Tuning a nanobody against a bacterial DUF7508 domain

The target is a bacterial protein containing DUF7508, a domain of unknown function, and the sequence used here may be just one domain of it. The binding site spans two helical stretches and their neighboring loops, mixing greasy side chains with charged ones. All structures and binding effects below come from computer prediction, not experiment.

Target sequence: MPIRKPWISFDPSQLRRLPAALGVYELGDEEGNVIYIGCAGGRDAFGLRGRIAHHFDPAQESNPVIRERARLYRYEVNSSYMTRWSELLTLYREEHGRLPEGNEAAPGELPPLGRFHWTRQG

Starting nanobody: QVQLQESGGGLVQAGGSLRLSCAASAAISSSDDVGWYRQAPGKERAAAAAALSGWPPQAADSVKGRFTISRDNAKNTVYLQMNSLKPEDTAVYYCAALRLGSIVRFYWGQGTQVTVSS

Predicted structure:
């Protein structure tokens, strides 16, 4: 199941509304196209808040697709973030024939994407 | 630049308690986020507890009800109260801060060892 939430425009003054929870997120360009699918795990300082904030800091964001194009985000709190992250990437690849451009720009940041199956429906 | 230094680690028996302190070299405002992370031997660093501006304190499920984060902004100090300690809580504990403003800045401490013997 894709994330079915409205896009949120990035605004530094609104970052305090982001939870520090574990979960998954998508970054969008100004037209609302998904350009990156990521997750916030226990390794990530301040969970979803920290991960999303990092992406929108041009001094710290090394991914050129994200740094140049990211304008929007949306997220889902989910303690099973690794499975959910793999699921979202797999769904995107099945629909578009490729991963989001931001994920392709950073292939070392991908989960194992072998023959992932939709386990939640089984 | 802010520097964070942890203290209060050590050896403790299972069921015991410790309080970790994290001293900041410059003011930490009420609008900054603070948190504690830990890295057990052979594992990746993971969140233990966080105090976010505008939110109730949060704790990881594995330590919920046992660990409590607090801060004293007048002393530029963040605390982690750890109760009912278990051997699996053995780790290096790191203090972290996130400054949210026109730019985003992350700060990490050097770590303090906590060892829980059975």
């Amino acid at each position: 199941m894709p994330i079915r939430k409205p896009w949120i425009s990035f605004d530094p003054s609104q970052l305090r509304r982001l939870p520090a929870a574990l979960g998954v997120y998508e970054l969008g360009d100004e037209e609302g196209n998904v350009i990156y699918i990521g997750c916030a795990g226990g390794r990530d300082a301040f969970g979803l808040r920290g991960r999303i904030a990092h992406h929108f800091d041009p001094a710290q964001e090394s991914n050129p697709v994200i740094r140049e194009r990211a304008r929007l985000y949306r997220y889902e709190v989910n303690s099973s973030y690794m499975t959910r992250w793999s699921e979202l990437l797999t769904l995107y690849r099945e629909e578009h024939g490729r991963l989001p451009e931001g994920n392709e720009a950073a292939p070392g940041e991908l989960p194992p994407l072998g023959r992932f199956h939709w386990t939640r429906q089984g | 630049q802010v520097q964070l230094q942890e203290s209060g680690g050590g050896l403790v028996q299972a069921g015991g308690s410790l309080r970790l302190s994290c001293a900041a070299s410059a003011a930490i405002s009420s609008s900054d986020d603070v948190g504690w992370y830990r890295q057990a031997p052979g594992k990746e660093r993971a969140a233990a507890a966080a105090a976010l501006s505008g939110w109730p304190p949060q704790a990881a499920d594995s330590v919920k009800g046992r660990f409590t984060i607090s801060r004293d902004n007048a002393k530029n100090t963040v605390y982690l109260q750890m109760n009912s300690l278990k051997p699996e809580d053995t780790a290096v504990y790191y203090c972290a801060a996130l400054r949210l403003g026109s730019i985003v800045r992350f700060y990490w401490g050097q770590g303090t060892q906590v060892t829980v013997s059975s």

Both chains are numbered sequentially, with no antibody numbering scheme. The starting design is the current lead until a variant improves on it.

What happens with S31G, in CDR1, where the nanobody's serine only grazes target R16? The complex is predicted to be about as stable as before. The glycine backbone makes a hydrogen bond to R16, but this brings no clear benefit, and the edit is not kept.

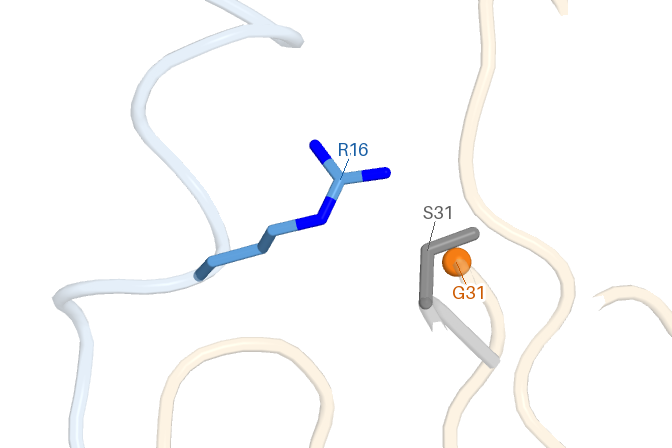
S31G beside target R16, with the old side chain in gray, the new one in orange and target residues in blue. Each close-up shows one of several predicted models, with close polar atoms joined by dashes; a bond that most other predictions lack is treated as absent in the text.

How about S31N, which replaces that same light touch on R16 with a larger polar group? Again, predicted stability hardly moves. The asparagine finds no lasting partner, suggesting that this position contributes little.

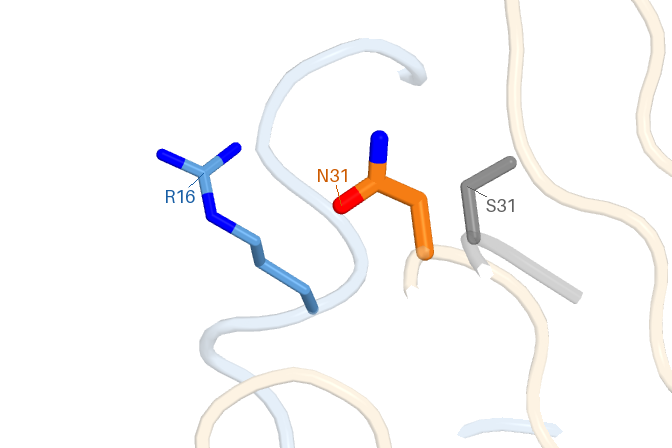
S31N with target R16.

What does I28L/G101S do, given that the nanobody's I28 has no regular target contact and G101, in CDR3, just brushes target P12? The pair is predicted to be neutral. L28 stays out of contact and S101 still only skims P12, so the lead is unchanged.

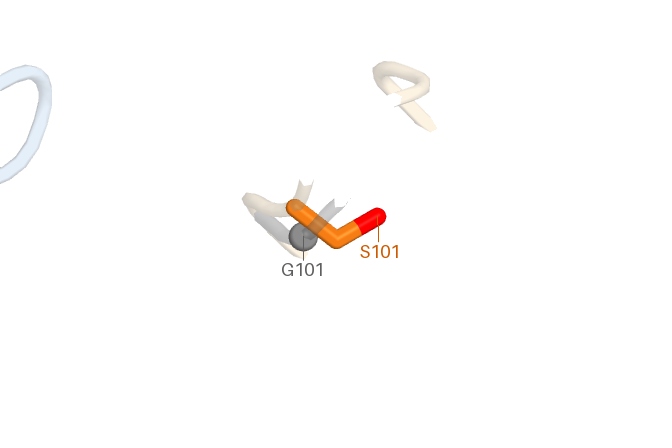
G101S, with no target residue near enough to draw.

And L98F/L100T, which changes two CDR3 leucines resting on target F46 and L15, respectively? This variant is predicted to destabilize the complex, and no reliable binding pose emerges. The bulkier ring may crowd F46, or the small, polar threonine may cover L15 poorly, but the two effects cannot be separated.

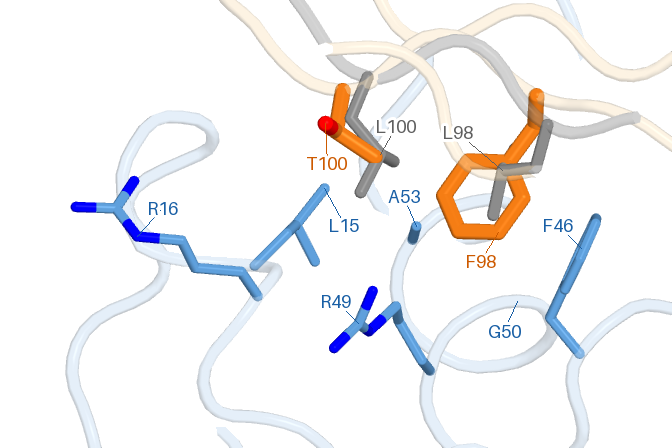
L98F/L100T with target L15, R16, F46, R49, G50 and A53.

What comes of G35S/L98P, where the nanobody's G35 lies at the edge of target F46 and L98 packs against it? A large destabilization is predicted, again without a trustworthy pose. Proline could distort CDR3, and serine could intrude on space near the F46 ring. Either or both may be responsible.

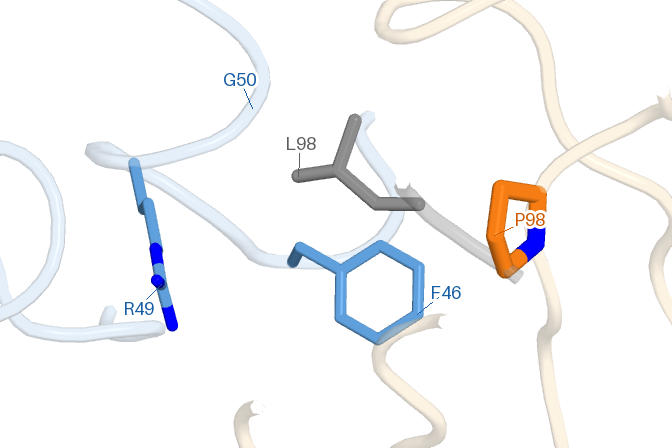
L98P with target F46, R49 and G50.

Does G101V matter, placing a greasy side chain where glycine glances off target P12? Predicted stability is essentially unchanged. The valine makes no consistent contact, so this position seems to offer little for a side chain to grip.

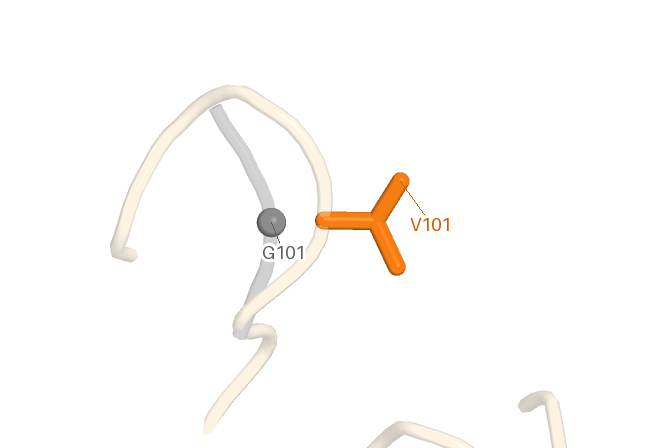
G101V, with no target residue within drawing range.

What about G35W/S53E, changing the glycine near target F46 and a CDR2 serine whose backbone bonds to target R49? Together they are predicted to destabilize the complex severely, and the pose becomes uncertain. Both variants that give position 35 a side chain fare badly, hinting at limited room, though each carries a second edit.

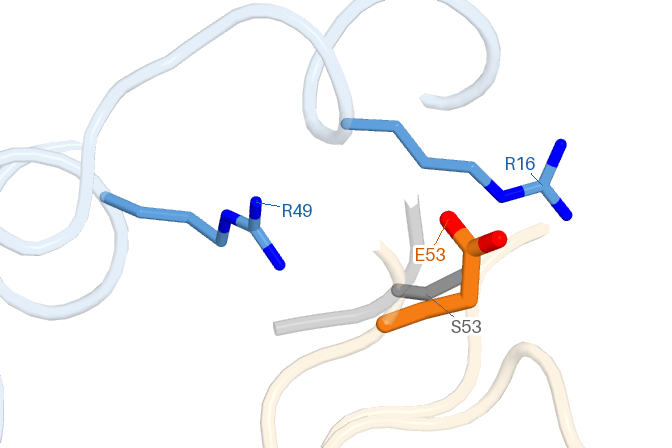
S53E with target R16 and R49.

How does L100I/F106W fare, when CDR3's L100 touches target L15 and F106 lies across target A45, F46, G50 and H54? It is predicted to stabilize the complex and becomes the current lead. I100 packs against target P12, L15 and R16, and its backbone bonds to R16. W106 keeps F46, reaches target D57 and Q60, and forms a backbone hydrogen bond to D57.

Meanwhile, the nanobody's D33, A96 and L98 let go of F46, while framework residues Y37 and A47 take it up. The wider reach of the two new side chains plausibly explains the gain, though this variant cannot divide the credit.

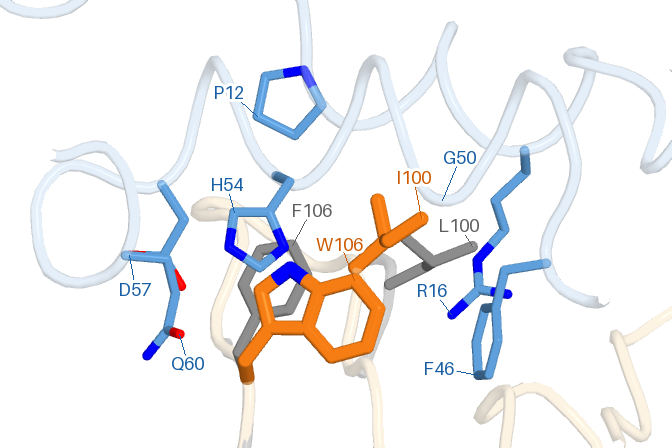
L100I/F106W with target P12, R16, F46, G50, H54, D57 and Q60, the old binder superimposed on the new pose.

What follows from L52I, at a CDR2 leucine touching target A20 and F46? The prediction is a more stable complex, so this edit joins the lead. Isoleucine holds F46 and trades A20 for target R49, while the nanobody's D33 regains contact with F46. Branching closer to the backbone may fit this greasy spot more snugly.

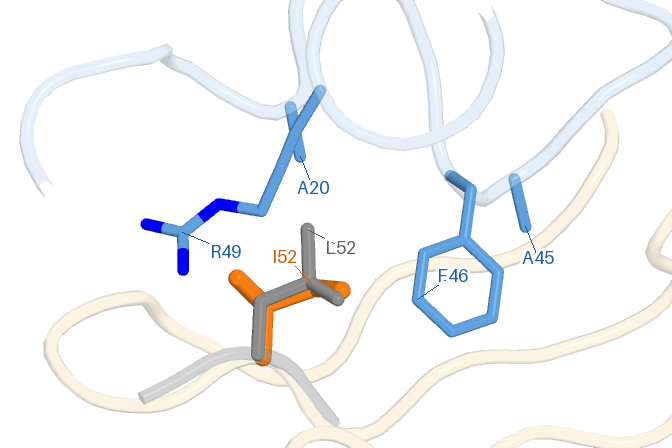
L52I with target A20, A45, F46 and R49.

Does I103L make a difference, at a CDR3 residue that scarcely meets target P12? It is predicted to destabilize the complex sharply. The leucine has no stable target contact, and the nanobody's A47 loses its hold on target D44 and A45, although Y37 gains contacts nearby. So faint an original contact does not explain the size of the loss; I103 may help shape the loop.

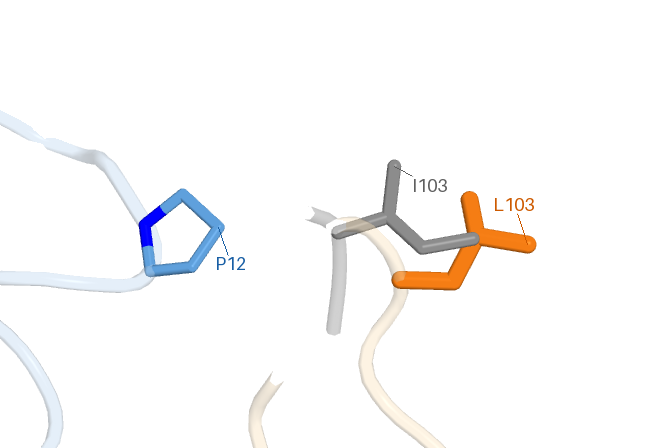
I103L with target P12.

What is the effect of Q58K, where the CDR2 glutamine packs on target A20 and A45? Destabilization is predicted, and glutamine stays. Lysine bonds to the backbones of both alanines, but the nanobody's A60 and D61 lose touch with target R43 and G42. Extra positive charge may be unwelcome near an arginine-bearing loop, despite the new hydrogen bonds.

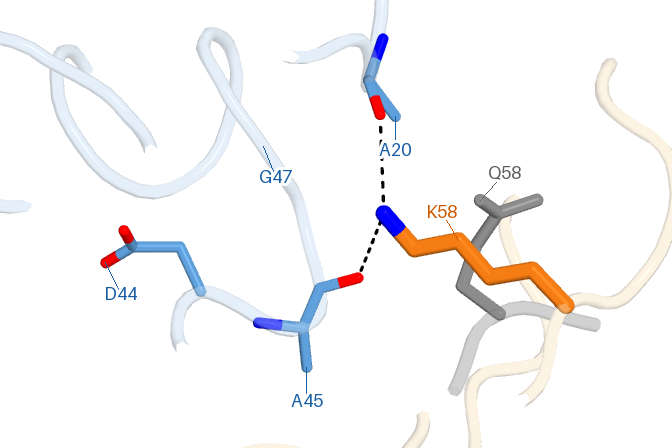
Q58K with target A20, D44, A45 and G47.

What if I100V trims one carbon from the isoleucine that spans target P12, L15 and R16? The predicted result is a far less stable complex. Valine keeps L15 and the backbone bond to R16, but no longer packs on P12 or R16. It is probably too short to cover this patch.

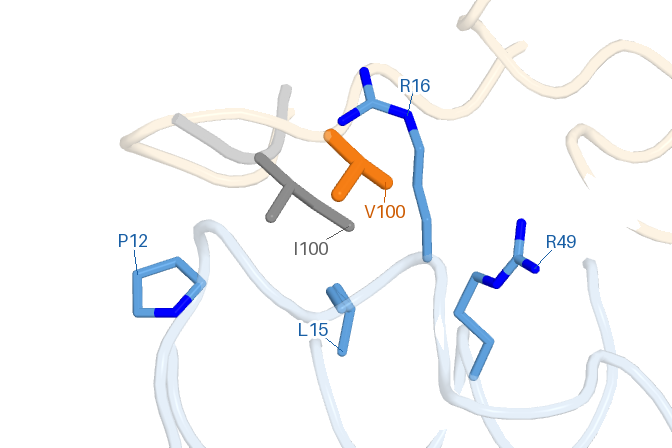
I100V with target P12, L15, R16 and R49.

And I100P, which puts a ring in place of that isoleucine and its three packing partners? This too is predicted to be strongly destabilizing. Proline touches target L15 and R16 but misses P12, and the backbone bond to R16 disappears. Like valine it lacks reach, and it may also constrain the loop, so isoleucine remains.

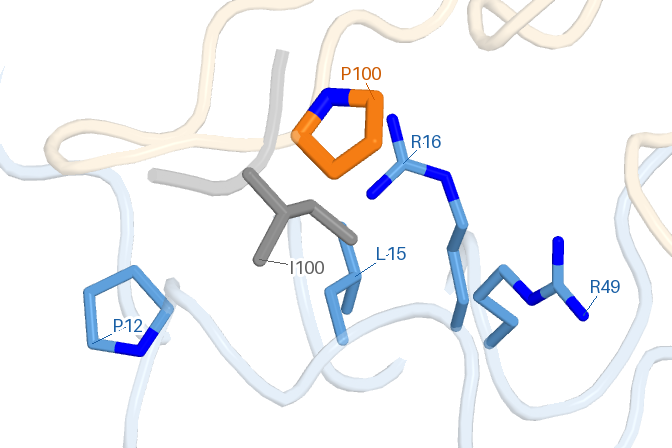
I100P with target P12, L15, R16 and R49.

What does D33N do to a CDR1 aspartate that packs on target F46 and forms a salt bridge with target R49? The edit is predicted to stabilize the complex, and the variant takes over as the current lead. Asparagine keeps F46 and hydrogen bonds to R49. A neutral amide may be easier to bury beside an aromatic ring than a charge is.

The framework also resettles. Its E44 gains a salt bridge to target R43, and its A47 shifts a backbone bond from target A45 to R43, either of which could contribute.

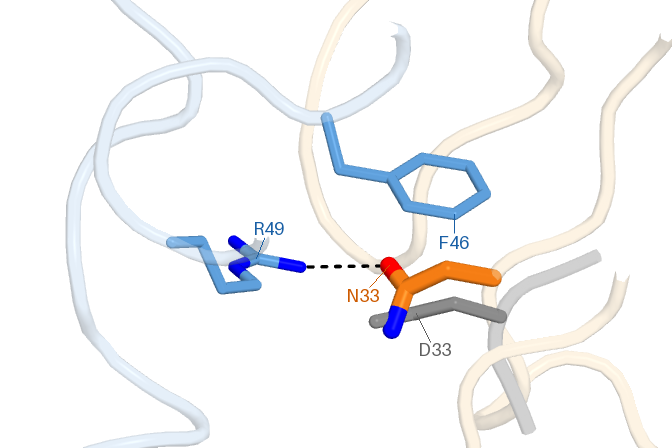
D33N with target F46 and R49.

How does W106Y compare, given that the tryptophan now covers target F46, G50, H54, D57 and Q60? Tyrosine is predicted to destabilize the complex and is not adopted. It retains most contacts and adds a hydrogen bond to the G50 backbone, but stops packing on D57. A single ring probably fills this surface less well than a double one.

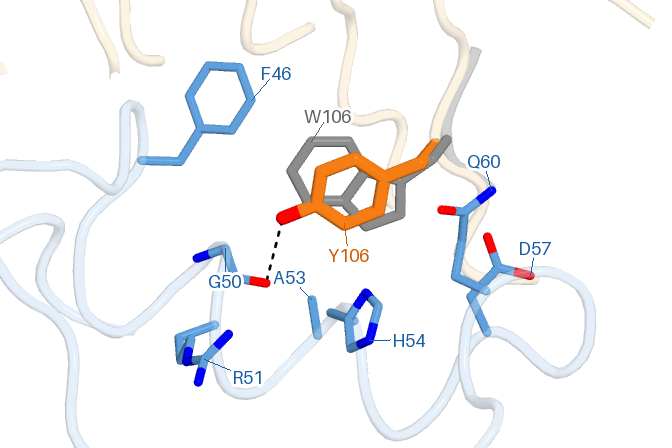
W106Y with target F46, G50, R51, A53, H54, D57 and Q60.

What about I52N/W106T, replacing that broad tryptophan along with the isoleucine now resting on target A20 and F46? The complex is predicted to lose stability, and the pose shifts. N52 retains only A20, T106 retains only F46, and the nanobody's A46 and A47 release target R43. Lost hydrophobic packing is the likely cause, though neither edit can be blamed alone.

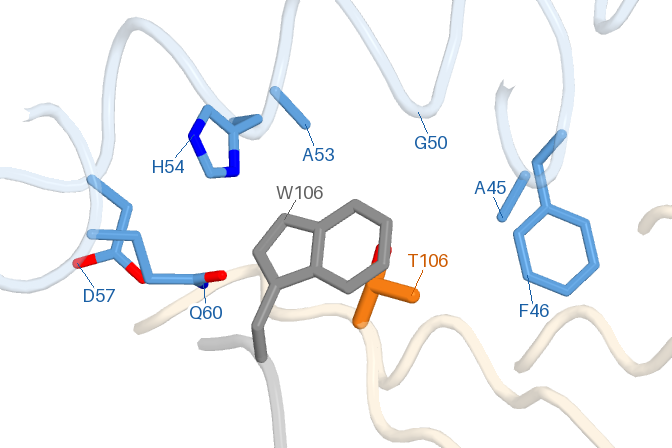
W106T with target A45, F46, G50, A53, H54, D57 and Q60.

The best design overall carries D33N/L52I/L100I/F106W. It is predicted to form a much more stable complex than the starting nanobody, although confidence in its modelled interface is only moderate.

Final nanobody: QVQLQESGGGLVQAGGSLRLSCAASAAISSSDNVGWYRQAPGKERAAAAAAISGWPPQAADSVKGRFTISRDNAKNTVYLQMNSLKPEDTAVYYCAALRIGSIVRWYWGQGTQVTVSS

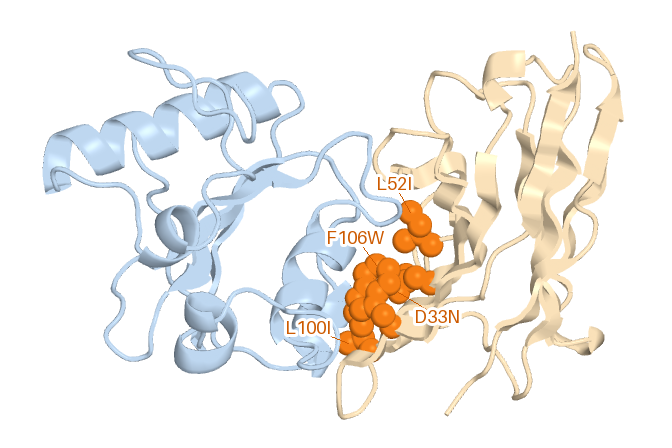
The final complex, with the target in pale blue, the nanobody in pale orange and the changed side chains as orange spheres.

The predictions favor a binder that surrounds target F46, here with N33, A50, I52, L98 and W106. Position 52 does best with isoleucine, and position 33 with a neutral amide that can still bond to target R49. Position 100 needs isoleucine's length and shape to span target P12, L15 and R16, while position 106 prefers a large aromatic reaching from F46 to target D57 and Q60. The nanobody's W55 covers target P19 through A21, and its framework residues Y37, E44, A46 and A47 hold the target loop from R43 to A45.

On the nanobody, the predictions argue against shortening position 100, shrinking the ring at 106, putting lysine at 58 or swapping I103 for leucine. G35 and L98 are probably best left alone, though they were changed only in paired edits, and the substitutions tried at 28, 31 and 101 make little difference. Across these models, well-fitted packing tends to count for more than an extra hydrogen bond.